# Fitting a nanobody to a bacterial S24-type peptidase domain

A lysine stands out on this patch of the target: a positive charge with a serine and two tyrosines nearby. The target is a Peptidase S24/S26A/S26B/S26C domain-containing protein from Bacteria, and the sequence below may be one domain of it. Peptidases of the S24 family typically cut using a serine and a lysine. The binder is a nanobody, a single antibody domain that grips mainly through its CDR loops. Both chains are numbered sequentially.

Target: MGATSERSYAFRMDFLLRKGNPNAMVLMRVAGDSMQPEIMDNDVVLIDQSKKDIIPGKIFAVGFEEAIYLKRIDMIPGKVILKSVNEERYPPISLDAQGDMAEQFRVIGKVIWSGREYR

Starting nanobody: QVQLVESGGGLVQTGGSLRLSCAASGRTSSSFSFGWFRQAPGKEREFVSSISGSSGRTFYANSVKGRFTISRDNAKNTVYLQMNSLKAEDTAVYYCAADKYEGFPGPDPGQYRYWGQGTQVTVSS

Predicted starting complex, target first:
Amino acid sequence: MGATSERSYAFRMDFLLRKGNPNAMVLMRVAGDSMQPEIMDNDVVLIDQSKKDIIPGKIFAVGFEEAIYLKRIDMIPGKVILKSVNEERYPPISLDAQGDMAEQFRVIGKVIWSGREYR
Amino acid sequence: QVQLVESGGGLVQTGGSLRLSCAASGRTSSSFSFGWFRQAPGKEREFVSSISGSSGRTFYANSVKGRFTISRDNAKNTVYLQMNSLKAEDTAVYYCAADKYEGFPGPDPGQYRYWGQGTQVTVSS
């Protein structure tokens, strides 16, 4: 079981099986500071694409149009609320669940691990 | 920094048309998303329309779909709002907004870092 984006990461199978479905897992390098201080720019995240049911307070990879974001997701009647950890610089985004913007929105998977390399 | 200047507002009769312009200057980028918002007296600023910097996709509030069209001229750094079939309830100050961070064309005013000073649109019967 190897990394999907870089050959520098290997995980033990028993770890992956404890976290979720290894066949649905993908690595992604983080760009930007919207999830600071919990997840930093240039960190690597492991995303389990089999886990798409929203759990409030957990971090998900989400797509909007062609872009991928990391967000915490809240649901209230009629709306999807996308939250960044860095709320001071990135206020919550409220999407009308039946609006045109929601048609461009998808949940990709749950973030189950993050790693940081120091150079 | 980014400066936004709206123009094209005015007085128009019900059923008429206006075209608003938003000229952007400063440290702009084609990846910025732009939005139009409006605020009537005593009401909060509400979403009208937006255009994605990354894809060019357009989004509209339900109250203006089919009547308003947002467009963008990257060569002129200008965003337009063509308003047709105007109604009295469209009377408001119209604001152009731009999102430097993430480029998300969202409907919430708090997502936009840069704002113009507004242009008045008055629709009379």

The lysine is target K71, with S34, Y69 and Y90 around it. To one side lies a nonpolar patch made by F64, L82, I93, L95 and M101. Beyond it are the acidic residues E65, E66 and D100, while R89 adds a positive charge near Y90.

In the starting model, binder E102, in CDR3, formed a salt bridge with K71 and hydrogen-bonded to S34. F104, also in CDR3, covered F64 and I93. In CDR2, R57 paired with E65 and E66, and F59 lay against F64, D100, M101 and Q104.

Every structure here is modelled, and every change in binding is a model's forecast, not a laboratory observation.

## 1. G103Q

The first mutation replaced G103, in CDR3 between E102 and F104, with glutamine. The glycine had no steady contact with the target. The mutant is predicted to diminish binding, so the starting design stayed the incumbent. The model gave no clear placement for Q103, so contacts cannot explain the result. One possibility is that a longer side chain was hard to fit where glycine had none.

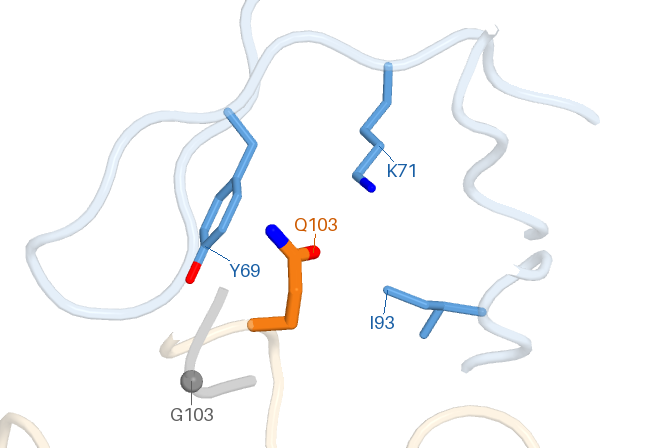
G103Q laid onto the earlier design's pose, near target Y69, K71 and I93, with the old side chain in gray, the new one in orange and the target's residues in blue. The close-ups each come from a single predicted structure, whose polar contacts are dashed; only those that persist from model to model count as bonds in the text.

## 2. F104P

Next door, F104P exchanged a large aromatic ring for a compact proline. F104 had rested on target F64 and I93. This mutant comes out ahead in the prediction, and P104 was carried forward in the new incumbent.

P104 touched F64 and L82. Nearby, binder D99 gained a salt bridge with R89, and Y101 gained contact with I93 and a hydrogen bond to the backbone of P91. The salt bridge between E102 and K71 was lost, as was F59's contact with Q104. Proline is smaller but still nonpolar, which probably let it suit the greasy patch while its neighbors found new contacts.

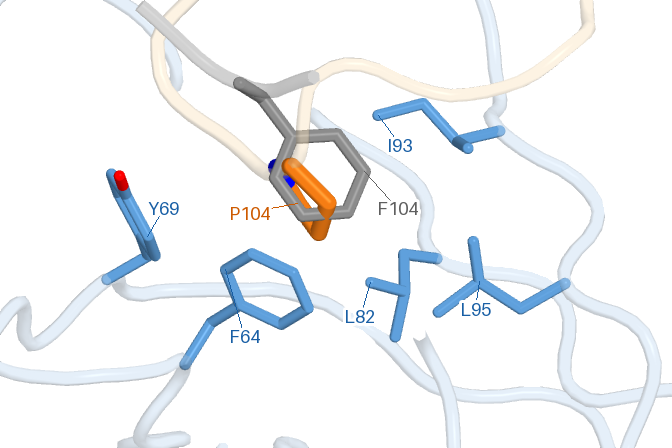
F104P beside target F64, Y69, L82, I93 and L95.

## 3. G103Q

G103Q was tried again, now beside P104. In this incumbent, G103 only grazed Y69 and I93. The mutant is far less likely to bind, by the model, and the incumbent was kept. Again the glutamine had no dependable position, so there were no new contacts to interpret. The added bulk and polarity may have been poorly tolerated here.

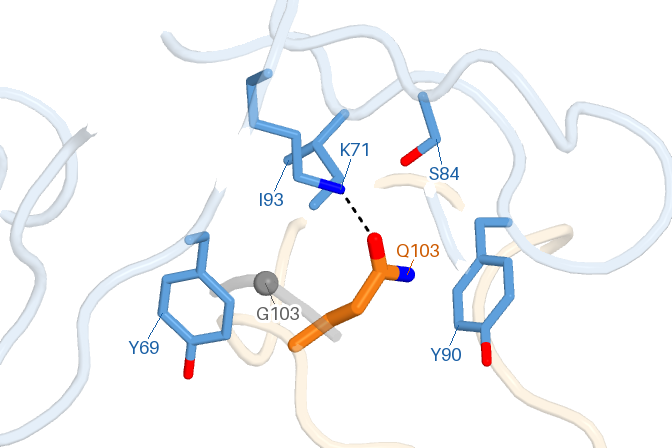
G103Q in the P104 background, near target Y69, K71, S84, Y90 and I93.

## 4. P107Y

P107, farther along CDR3, made slight contact with I93, S94, L95 and M101. P107Y put a large aromatic side chain with a hydroxyl in its place. The mutation is predicted to be strongly deleterious, and P107 remained. The model did not place Y107 reliably. Tyrosine is much bulkier than proline, so crowding is a plausible reason, though no contact confirms it.

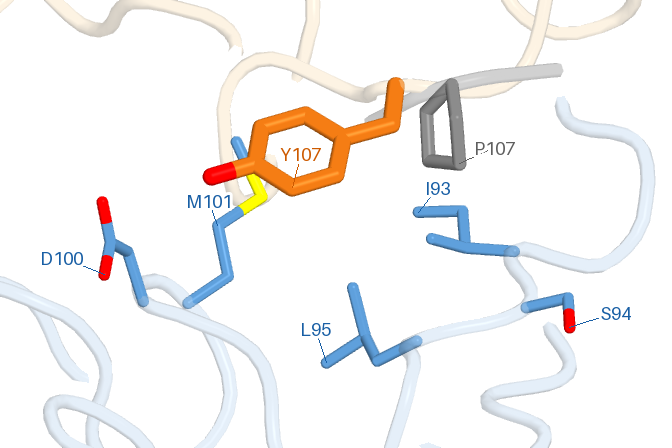
P107Y near target I93, S94, L95, D100 and M101.

## 5. Y101F

Y101F removed a single hydroxyl from CDR3. The tyrosine's ring had lain against Y90 and I93, and its side chain had hydrogen-bonded to the backbone of P91. The mutant is expected to reduce affinity by a large margin, leaving the incumbent unchanged. F101 had no trustworthy pose. Phenylalanine keeps the aromatic ring but cannot make the hydroxyl's hydrogen bond, so losing that bond is the likeliest cause.

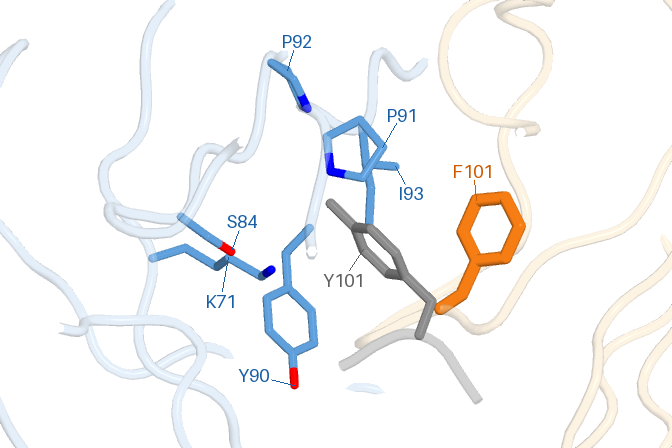
Y101F near target K71, S84, Y90, P91, P92 and I93.

## 6. R113D

R113, near the end of CDR3, lay against target R89 despite their matching positive charges. R113D reversed the binder's charge. The mutant falls far behind in the prediction, and R113 stayed. On charge alone, aspartate might look better suited to R89. The model offered no firm position for D113, however, and the contacts do not explain the result.

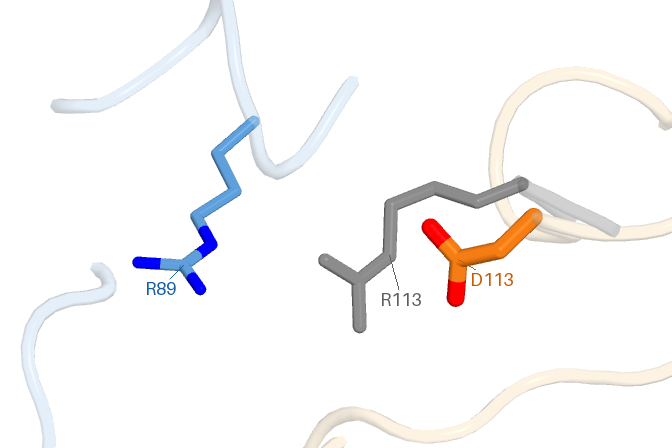
R113D facing target R89.

## 7. G103I

This mutation returned to G103, still just grazing Y69 and I93, and introduced isoleucine, which is branched and nonpolar. The mutant is much less likely to bind, by the model, and glycine was retained. I103 had no well-defined placement. Since polar glutamine had also fared poorly here, the shared problem may be side-chain size, not polarity.

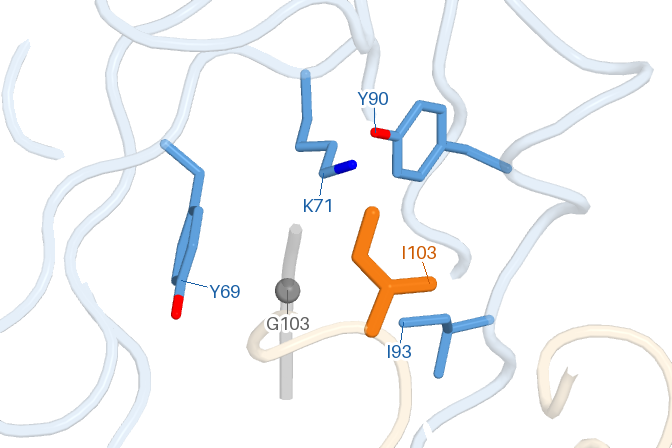
G103I laid onto the earlier design's pose, near target Y69, K71, Y90 and I93.

## 8. S55K

S55K moved the work to CDR2, where S55 had hydrogen-bonded to target E65. Lysine is longer and positively charged. The mutation is predicted to be beneficial, and K55 joined P104 in the new incumbent.

K55 lay along E65 and E66 and formed a salt bridge with E66. Elsewhere, the backbone of R57 gained a hydrogen bond to E65, F59 regained contact with Q104, and Y101 touched P91, while R57 lost its contact with Q104. A positive side chain facing two acidic ones is the simplest explanation.

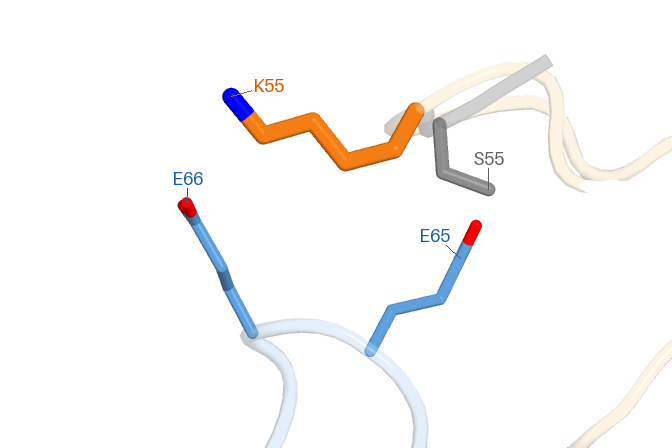
S55K beside target E65 and E66.

## 9. R57Y and F59Y

Two CDR2 mutations came together. R57 had contacted E65, hydrogen-bonding to it through its backbone, and had also hydrogen-bonded to Q104. F59 had covered F64, D100, M101 and Q104. Tyrosine replaced both. The pair is predicted to boost binding by a wide margin, and both tyrosines were carried forward.

Y57 touched E65, E66 and Q104 and hydrogen-bonded to E66. Y59 kept all of F59's packing and added a hydrogen bond to E65. P104 also gained I93 and L95 but lost M101, and Y101 lost its contact with P91. Tyrosine combines an aromatic face with a polar hydroxyl, which seems to suit a place where nonpolar and acidic residues meet. This mutant alone cannot divide the credit between the two.

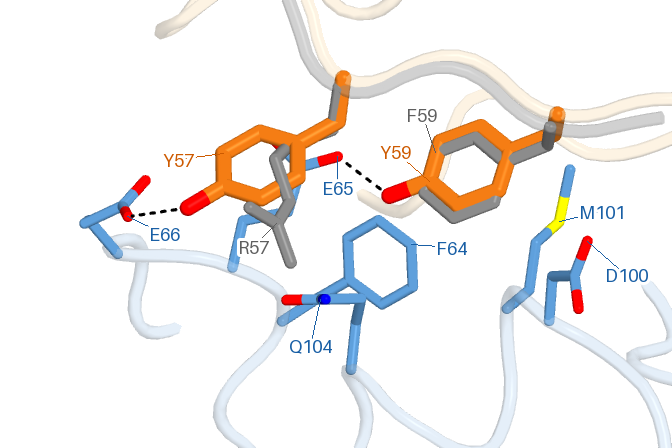
R57Y and F59Y near target F64, E65, E66, D100, M101 and Q104.

## 10. Y59F

Y59F restored phenylalanine at position 59 while keeping Y57. Y59 had packed against F64, D100, M101 and Q104 and hydrogen-bonded to E65. The mutant is predicted to bind far less well, and Y59 stayed.

F59 kept the same four packing partners but lost the bond to E65. Y57 also lost its contact and hydrogen bond with E66. Small gains, with S52 touching F64 and K55 meeting E65, did not make up for this. The missing hydroxyl probably accounts for much of the drop. The previous gain therefore appears to depend on Y59, although Y57's own share remains unknown.

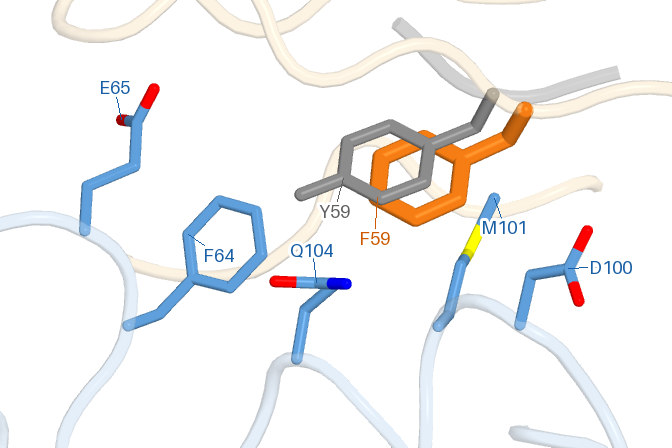
Y59F near target F64, E65, D100, M101 and Q104.

## 11. Y59F and G103Q

Here Y59F was combined with G103Q. Y59 still held its packing contacts and its hydrogen bond to E65, while G103 only skimmed Y69 and K71. The double mutant comes out far behind in the prediction, and neither mutation was kept. Neither new side chain had a dependable placement. Y59F alone had already been costly, so losing its hydroxyl may explain much of this result, but the pair does not show what Q103 added.

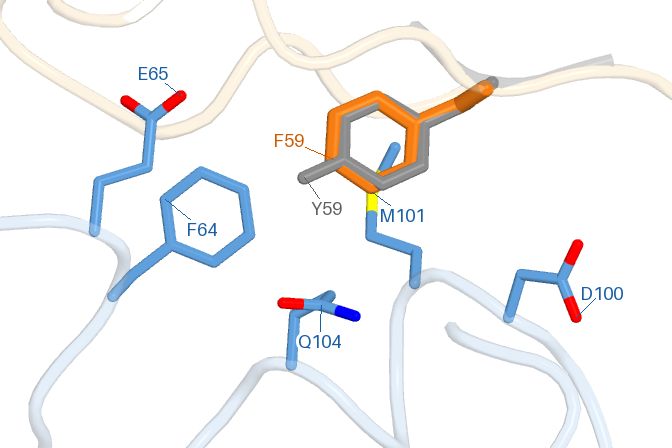
The Y59F side of the double mutant, near target F64, E65, D100, M101 and Q104.

## 12. E102V

E102 was now the busiest residue in CDR3. It touched G32, S34, Y69 and Y90, and its side chain hydrogen-bonded to the backbone of D33 and S34. It also hydrogen-bonded to S34 and Y90, and its own backbone bonded to K71. Its one awkward neighbor was D33, which is also negative. E102V replaced it with a small nonpolar side chain.

The mutation is predicted to be severely deleterious, and E102 remained. V102 made only slight contact with Y69. Contacts from D99 to R89, Y101 to P91 and D108 to S94 disappeared too. Valine's side chain cannot form hydrogen bonds, which fits the loss.

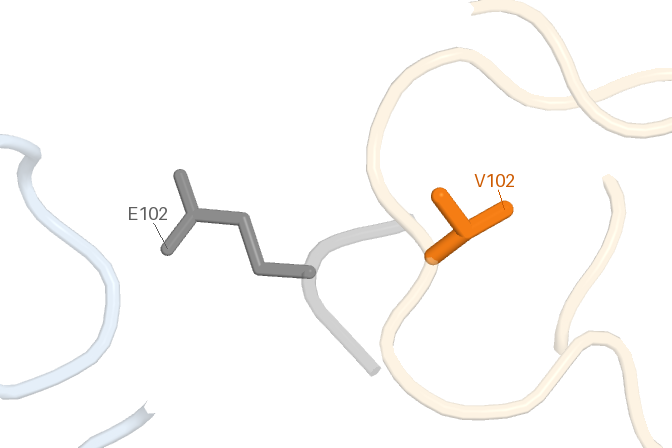
E102V with the old binder laid onto the new pose, where no target residue is close enough to be drawn.

## 13. G103Q

G103Q was tested once more, now with K55, Y57, Y59 and P104 in place. G103 still only brushed Y69 and K71. The mutant is expected to reduce affinity, so the glycine stayed.

This time Q103 had a modelled position, lying against Y69 and Y90 and hydrogen-bonding to K71. Meanwhile, Y101 lost its contacts with Y90 and I93 and its hydrogen bond to the backbone of P91. The new contacts probably did not repay the loss of Y101's.

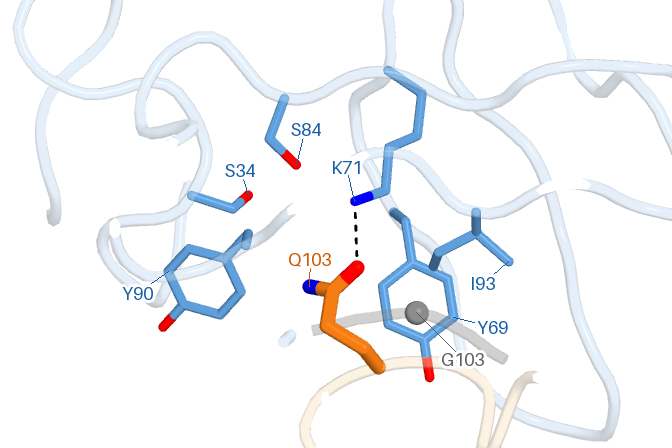
G103Q in the later background, near target S34, Y69, K71, S84, Y90 and I93.

## 14. E102R

E102R put a long, positive side chain where E102 had made its network around G32, D33, S34, Y69, K71 and Y90. The mutant is much less likely to bind, by the model, and the glutamate was kept.

R102 touched only Y90, and the whole pose shifted. K55 gained a salt bridge with E66 and Y101 a hydrogen bond to E65, but D99 lost R89, and Y101 lost Y90 and the backbone of P91. Arginine's positive charge is a poor match for nearby K71, which may have helped push the loop away.

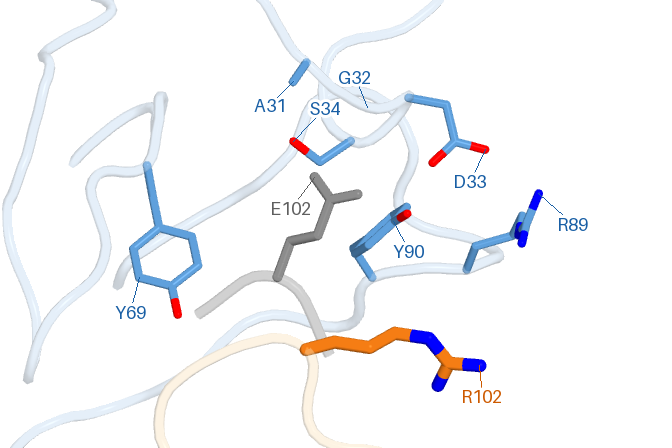
E102R near target A31, G32, D33, S34, Y69, R89 and Y90.

## 15. Y59S

Y59S kept a hydroxyl at position 59 but removed the aromatic ring. Y59 had covered F64, D100, M101 and Q104 and hydrogen-bonded to E65. The mutant is predicted to diminish binding greatly, and Y59 held its place.

S59 touched only M101. Y57 lost its contacts with E66, and D99 lost its salt bridge with R89, despite new backbone hydrogen bonds from S54 and K55 to E65. Serine is probably too small to replace the tyrosine's broad contact.

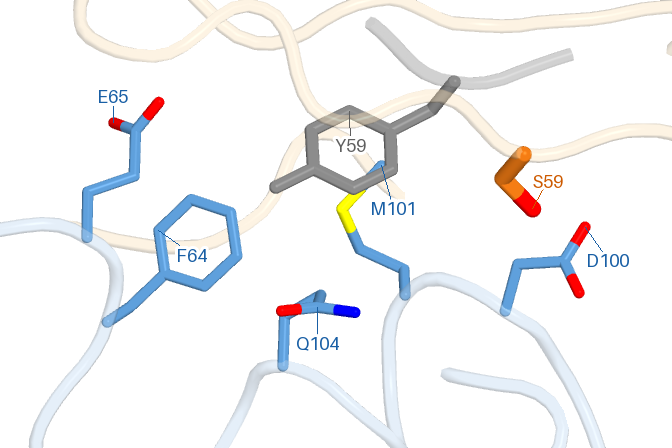
Y59S near target F64, E65, D100, M101 and Q104.

## The best design

The best design overall was the mutant that brought in Y57 and Y59 on top of F104P and S55K. It is predicted to bind far better than the starting nanobody, with moderate confidence in its modelled interface.

Final nanobody: QVQLVESGGGLVQTGGSLRLSCAASGRTSSSFSFGWFRQAPGKEREFVSSISGSKGYTYYANSVKGRFTISRDNAKNTVYLQMNSLKAEDTAVYYCAADKYEGPPGPDPGQYRYWGQGTQVTVSS

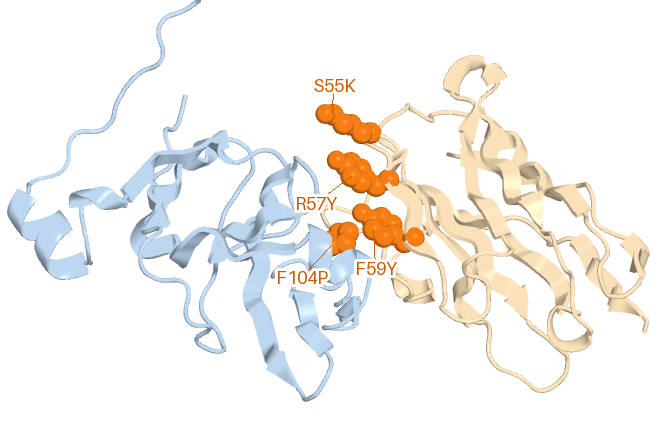
The whole final complex, with the target in pale blue, the binder in pale orange and the side chains that differ from the start as orange spheres.

## What this target wants from a binder

The predictions favor a CDR2 that meets the acidic edge with both polar and aromatic groups. Position 59 most clearly wants tyrosine: phenylalanine kept the packing but lost the hydrogen bond to E65, and serine lost most of the packing. Tyrosine at 57 is a reasonable partner, though its separate value was not isolated. Lysine at 55 suits E65 and E66, and in the final model it lies against E66.

In CDR3, the predictions favor glutamate at 102, where it can hydrogen-bond around S34 and Y90. Valine and arginine both gave up that network. Tyrosine at 101 should keep both its ring and its hydroxyl, and a compact proline at 104 suits the nonpolar patch around F64.

The predictions also advise against adding a side chain at G103, bulk at P107 or a negative charge at R113, although the reason at R113 remains unclear. A new contact, even one with K71, is a poor trade if it disturbs the neighbors that already hold the loop in place.